# Substitutions in a minibinder against NapD

The target is the chaperone NapD from Paracoccus pantotrophus: MREPDRTPIQRRDILTGKLKQDSGGESRFLHISSAIVTARPDRAADLARHFATLPGTEVHAVQGAKIVLVLEGASVGEIRQPHGAISVMEGVFSANLVFEQILPADEREALS

The starting minibinder has 82 residues: PSQDEILKRKFPGMSDEERKRIEQELLDRVEEGRRRGEPRTTIEVTVRGRLARFNVFLNPFDSSREVVNHLMDGIFLVVMRQ

The two are predicted to dock like this:
Amino acid sequence: MREPDRTPIQRRDILTGKLKQDSGGESRFLHISSAIVTARPDRAADLARHFATLPGTEVHAVQGAKIVLVLEGASVGEIRQPHGAISVMEGVFSANLVFEQILPADEREALS
Amino acid sequence: PSQDEILKRKFPGMSDEERKRIEQELLDRVEEGRRRGEPRTTIEVTVRGRLARFNVFLNPFDSSREVVNHLMDGIFLVVMRQ
């Protein structure tokens, strides 16, 4: 395991205060997960509209009491945090992940 | 519009035969994982020369068709991203 690899941080980056803690969040990977949310039927449309406003969250379908979400982020934490928040929202019975996937963010653009 | 028609629009360079083959392969793999009692399984499929790999969660309350539909969306986001 490599570690305190002194990532070649430019002095300019340090002086501007742009150096961050979560370097994993800047990795060259895109994390994608899909989830099915089961909600109270009378709240599903409103919840779906709310979910669509969340960062990294897309609503792909609303079918009765089920809401199909796609979540994306730069790290696992960027997926798990909104997934966990959705899971405990009022009117949500469950939010179950269907799949997860990790892609090289830069190479996807080059291979299209 | 039907699911078939939606998927045709998402994958215009893919023949109906190949799309349905991919869907059936995914369905078979999901069902196999469920028969084995696995809480999750890894599924790989090659689309347009690219390997798409998913860690799939096999929730017993979701139908296998629903899971396959999710996977087709994931393949689209990986391959087409439009």

The site lies mostly on NapD's strands, where hydrophobic residues such as I32, V98 and F99 mix with polar ones such as S34, H60, N96 and Q101. All structures and outcomes here are computed predictions, untested by experiment.

Each variant is compared with the reference, the best design so far. Target residues are labelled NapD; all others are the binder's.

## N55Y and G74V

N55 sits in strand 2 and G74 in helix 3, with unknown contacts because the starting binder cannot be placed reliably on NapD. Predicted binding is reduced. Placement stays uncertain, leaving no structural explanation.

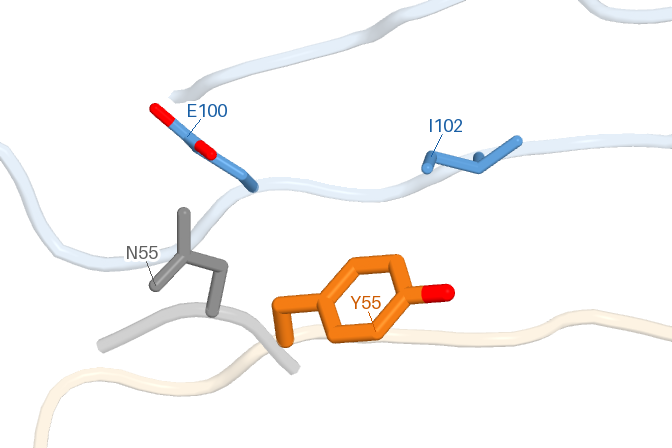
N55Y near NapD E100 and I102, with the old side chain gray, the new one orange and target residues blue. Only one of the repeated predictions is pictured each time, with dashes for its possible hydrogen bonds; the discussion ignores those that don't recur across predictions.

## F54T and F57I

Two aromatics in strand 2, their partners unknown, become smaller, branched residues. This reduces predicted binding. One or both rings may matter, but there is no dependable pose to show how.

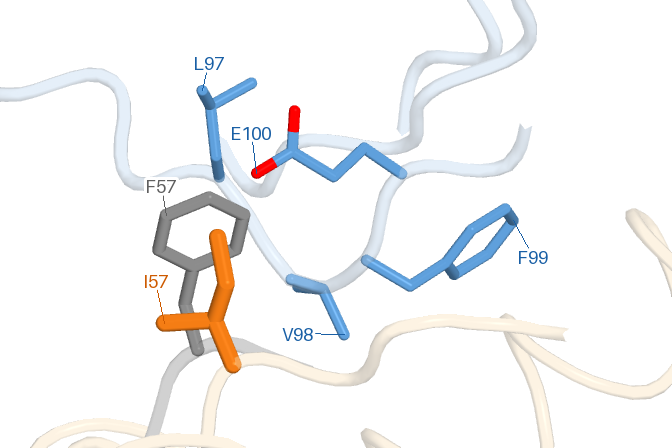
F57I beside NapD L97, V98, F99 and E100.

## E66L and H70S

Helix 3 trades an acid for leucine and a histidine for serine, again without known contacts. Predicted binding is reduced, and the complex is too uncertain to say why.

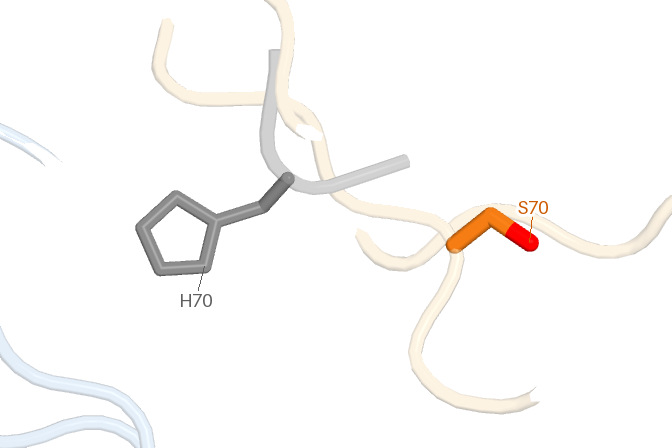
H70S, with the old binder overlaid on the new pose and no NapD residue near enough to draw.

## N55M and F57S

On the still unplaced strand 2, an amide becomes hydrophobic and an aromatic becomes small and polar. The pair reduces predicted binding. Losing the F57 ring is a possible cause, though neither substitution is isolated.

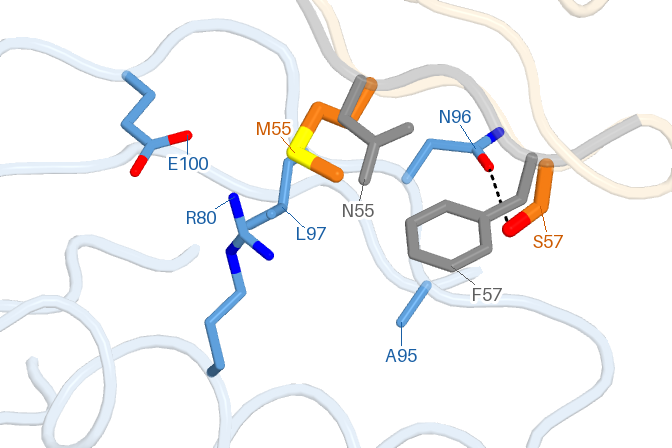
F57S and N55M near NapD N96, L97 and E100, with the old binder overlaid.

## V56W

V56, another strand 2 residue without assignable contacts, becomes tryptophan. Predicted binding is reduced. The ring may be too bulky, but the uncertain pose cannot confirm that.

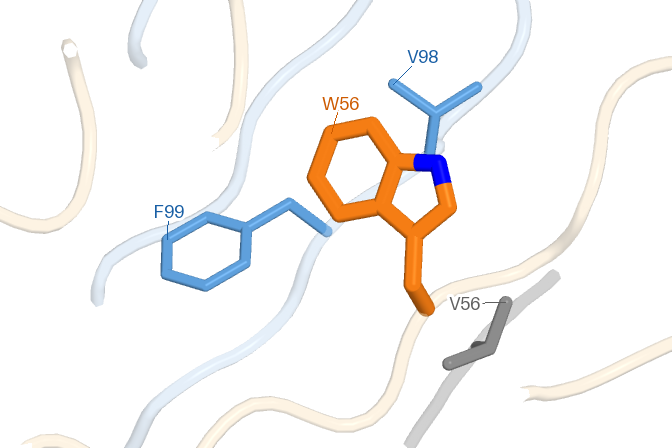
V56W beside NapD V98 and F99.

## F61Q

A loop phenylalanine with unknown partners becomes glutamine. Predicted binding is improved, and this variant becomes the reference. Q61 makes no consistent contact with NapD, so the interface offers no direct explanation; a polar residue may simply suit the loop better.

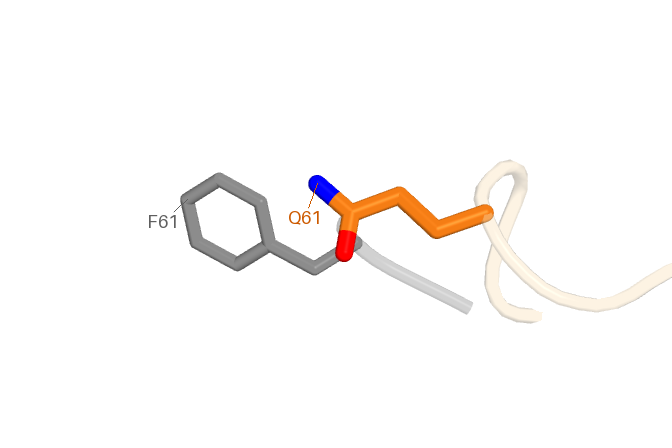
F61Q, with no NapD residue near enough to draw.

## V78T

V78 in helix 3 grazes NapD Q101 and L103. Threonine improves predicted binding and is kept. The pose shifts, and T78 hydrogen-bonds to NapD Q101. Threonine has nearly valine's shape, so the likely benefit is its hydroxyl, which gives the neighboring amide a polar partner.

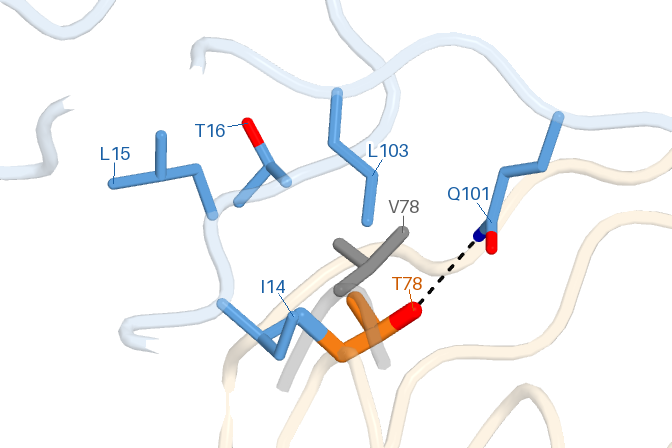
V78T with NapD I14, L15, T16, Q101 and L103.

## P1E and F76W

Neither the N-terminal P1 nor F76 in helix 3 touches NapD consistently. Predicted binding is slightly improved, and both substitutions carry forward. E1 and W76 also lack persistent partners here, so contacts do not explain the small gain.

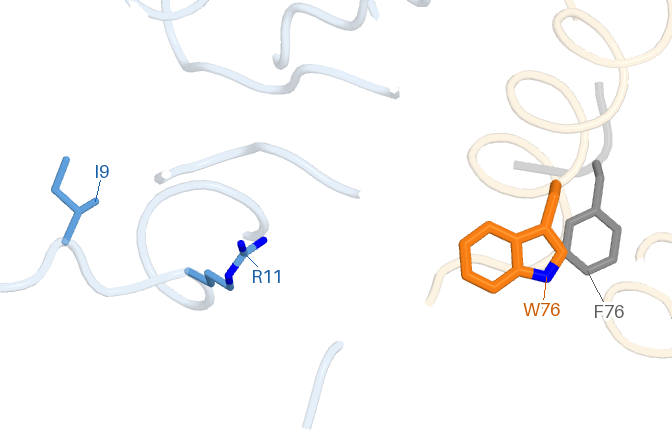
F76W near NapD I9 and R11.

## N55H and N59W

N55 lies against NapD E100 and pairs with its backbone, while loop residue N59 hydrogen-bonds to the backbone of NapD L97. With both enlarged, predicted binding is reduced.

Those bonds survive, H55 also reaches NapD I14 and L15, and W59 meets NapD N96. However, despite further gains elsewhere, F57 loses contact with NapD E100, H70 with NapD S34, and D73 with NapD H60. The new contacts may not repay that disruption.

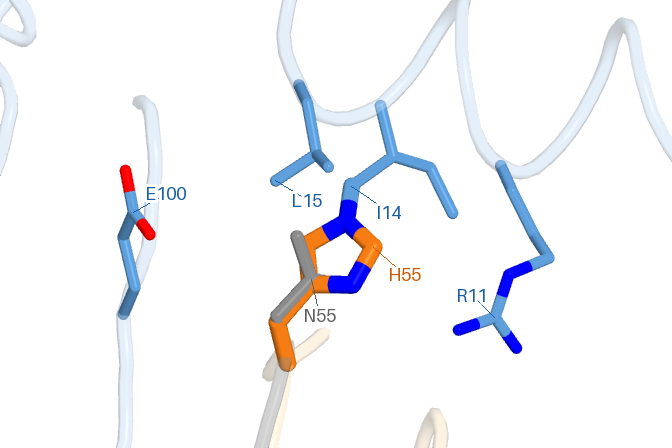
N55H among NapD R11, I14, L15 and E100, with the old binder overlaid.

## V67I

V67 in helix 3 rests against NapD V98. Isoleucine leaves predicted binding essentially unchanged, so valine stays. I67 touches the same residue, suggesting that valine already covers it adequately. Added contacts from W76 and L77 bring no evident benefit.

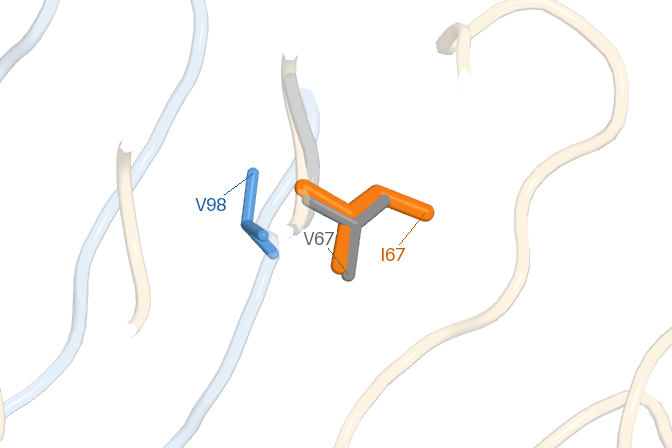
V67I beside NapD V98.

## F57H and Q82I

F57 lies across NapD L97 through E100 and pairs with the backbone of NapD V98; the terminal Q82 brushes NapD L111. Predicted binding is reduced.

H57 keeps the backbone bond and adds a hydrogen bond to NapD E100, but stops packing against NapD F99 and E100. I82 makes only glancing contacts, and D73 loses its bond to NapD H60. Phenylalanine's broad nonpolar face is plausibly worth more than the new bond, consistent with the isoleucine and serine variants.

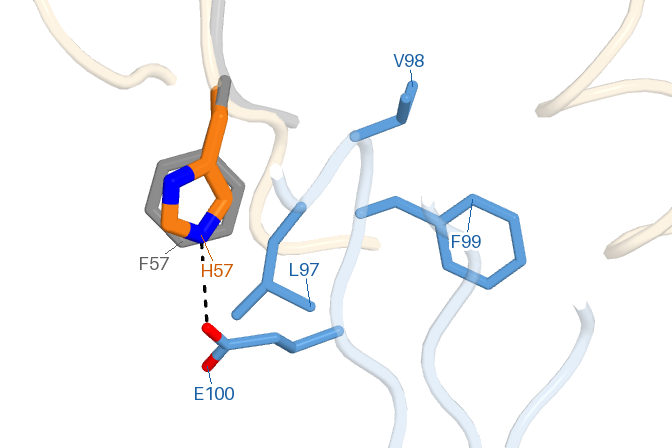
F57H against NapD L97, V98, F99 and E100.

## I6Y and K10H

In helix 1, I6 has no regular partner, while K10 hydrogen-bonds to NapD H60. Predicted binding is greatly reduced, and the binder can no longer be placed reliably. Histidine may lack lysine's reach, or tyrosine may disturb the helix's packing; this variant cannot separate the two.

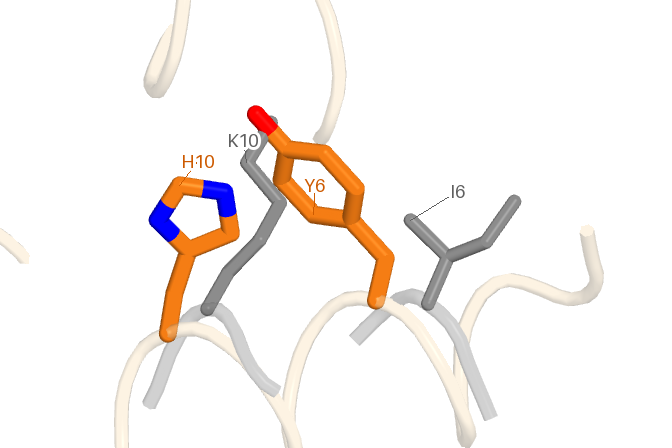
K10H and I6Y, with the old binder overlaid and no NapD residue near enough to draw.

## V56W on the updated reference

V56 now lightly touches NapD V98 and F99. Tryptophan again reduces predicted binding. W56 presses against NapD V98 and some contacts form elsewhere, but helix 3 loses the E66 salt bridge to NapD K66, V67's contact with NapD V98 and H70's with NapD S34. The large ring probably displaces that helix.

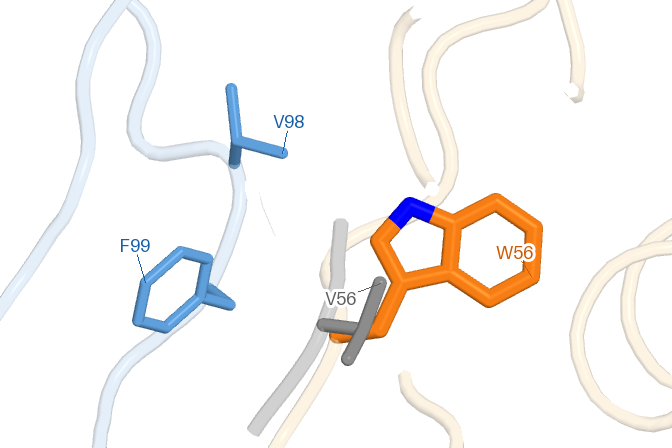
V56W by NapD V98 and F99, with the old binder overlaid.

## D62V

Loop residue D62 lies against NapD I36. With valine, predicted binding is improved, giving a new reference. The binder repositions and V62 contacts NapD N96. Removing a charge from beside a hydrophobic side chain likely helps, since carboxylates are costly to shield from water.

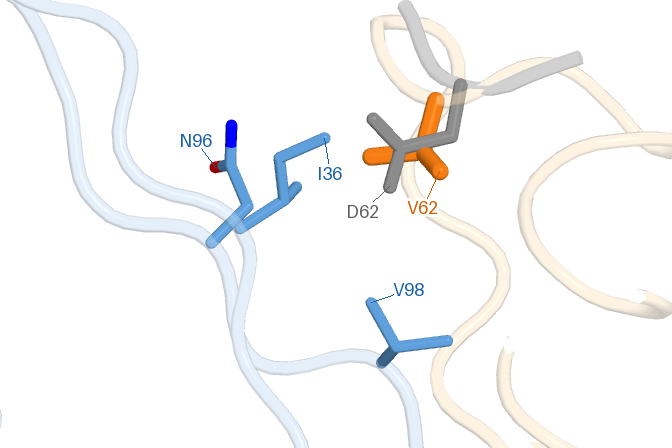
D62V with NapD I36, N96 and V98, with the old binder overlaid.

## M80D

M80 in helix 3 has no lasting target contact. Predicted binding is about unchanged with aspartate, which is not kept. In a shifted pose, D80 forms a salt bridge with NapD R12. That gain may be offset as K10 approaches the like-charged NapD R11 and D73 loses its bond to NapD H60.

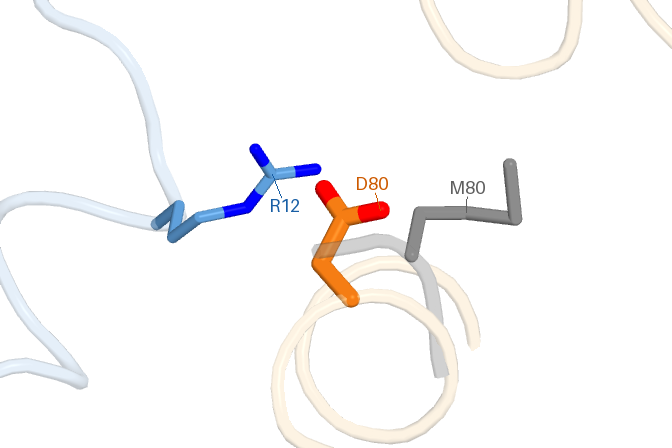
M80D beside NapD R12.

## N59L and D73I

N59 now hydrogen-bonds to NapD N96, and D73 in helix 3 to NapD H60. Predicted binding is greatly improved, and both substitutions are kept.

The pose shifts, L59 and I73 pack against those same respective partners, and Q61 gains a hydrogen bond to NapD N96. Nonpolar packing may outperform polar bonds that must compete with water, although neither substitution can be credited alone.

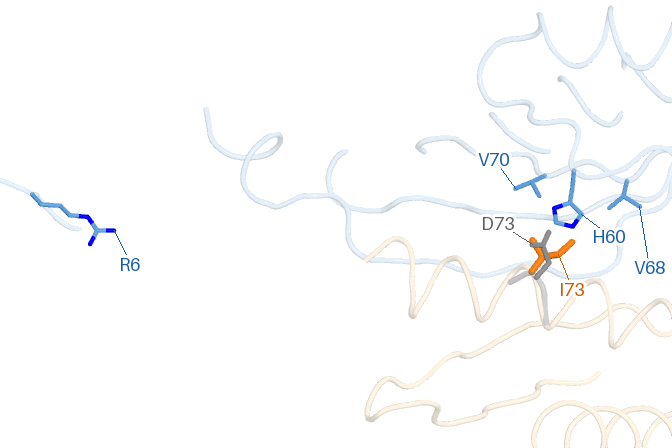
D73I among NapD R6, H60, V68 and V70.

## R53S and L77V

R53 in strand 2 skims NapD E100 and Q101, and L77 in helix 3 contacts NapD I32. Shortening both slightly improves predicted binding, so the pair is retained. The pose adjusts, with S53 just reaching NapD Q101 and V77 still against NapD I32. Smaller side chains may settle more easily, but the contacts show no clear cause.

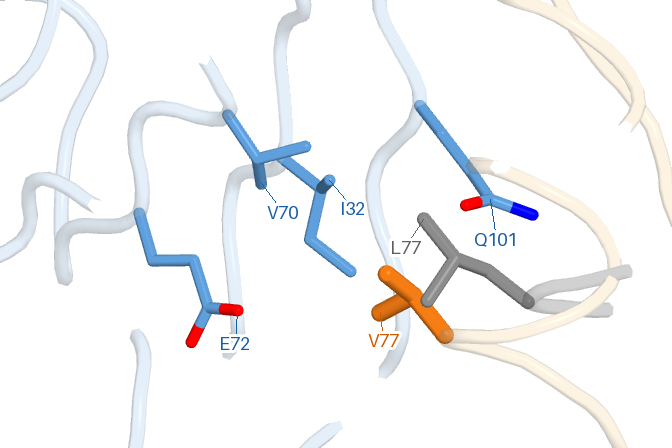
L77V with NapD I32, V70, E72 and Q101.

## What NapD wants from a binder

The best design carries P1E, R53S, N59L, F61Q, D62V, D73I, F76W, L77V and V78T. Its modelled interface is confident, and predicted binding is greatly improved over the start.

Its sequence is: ESQDEILKRKFPGMSDEERKRIEQELLDRVEEGRRRGEPRTTIEVTVRGRLASFNVFLLPQVSSREVVNHLMIGIWVTVMRQ

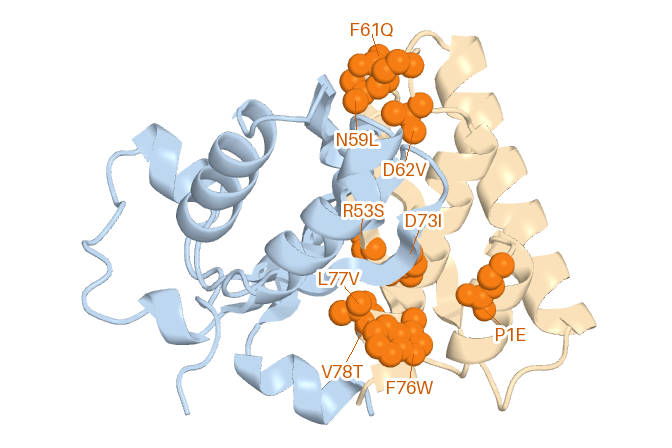
The final complex, with NapD pale blue, the binder pale orange and substituted side chains as orange spheres.

The predictions favor a binder strand paired with NapD's backbone, N55 to NapD E100 and F57 to NapD V98, with F54 and F57 supplying aromatic cover. Alongside it, helix 3 presents hydrophobic V67, L71, I73 and V77 to NapD V98, F99, H60 and I32, respectively. H70 nestles against the sheet and hydrogen-bonds to NapD S34.

Around this core, the favored polar residues have specific partners: K10 with NapD H60, Q61 with NapD N96, T78 with NapD Q101, and R81 in salt bridges with NapD E58 and E72. Nonpolar side chains are preferred at 62 and, as a pair, at 59 and 73.

The predictions argue against tryptophan at 56 and, on evidence from paired substitutions only, against replacing F57 or H70 or combining I6Y with K10H. They give little reward for extra contacts that come at the expense of existing ones.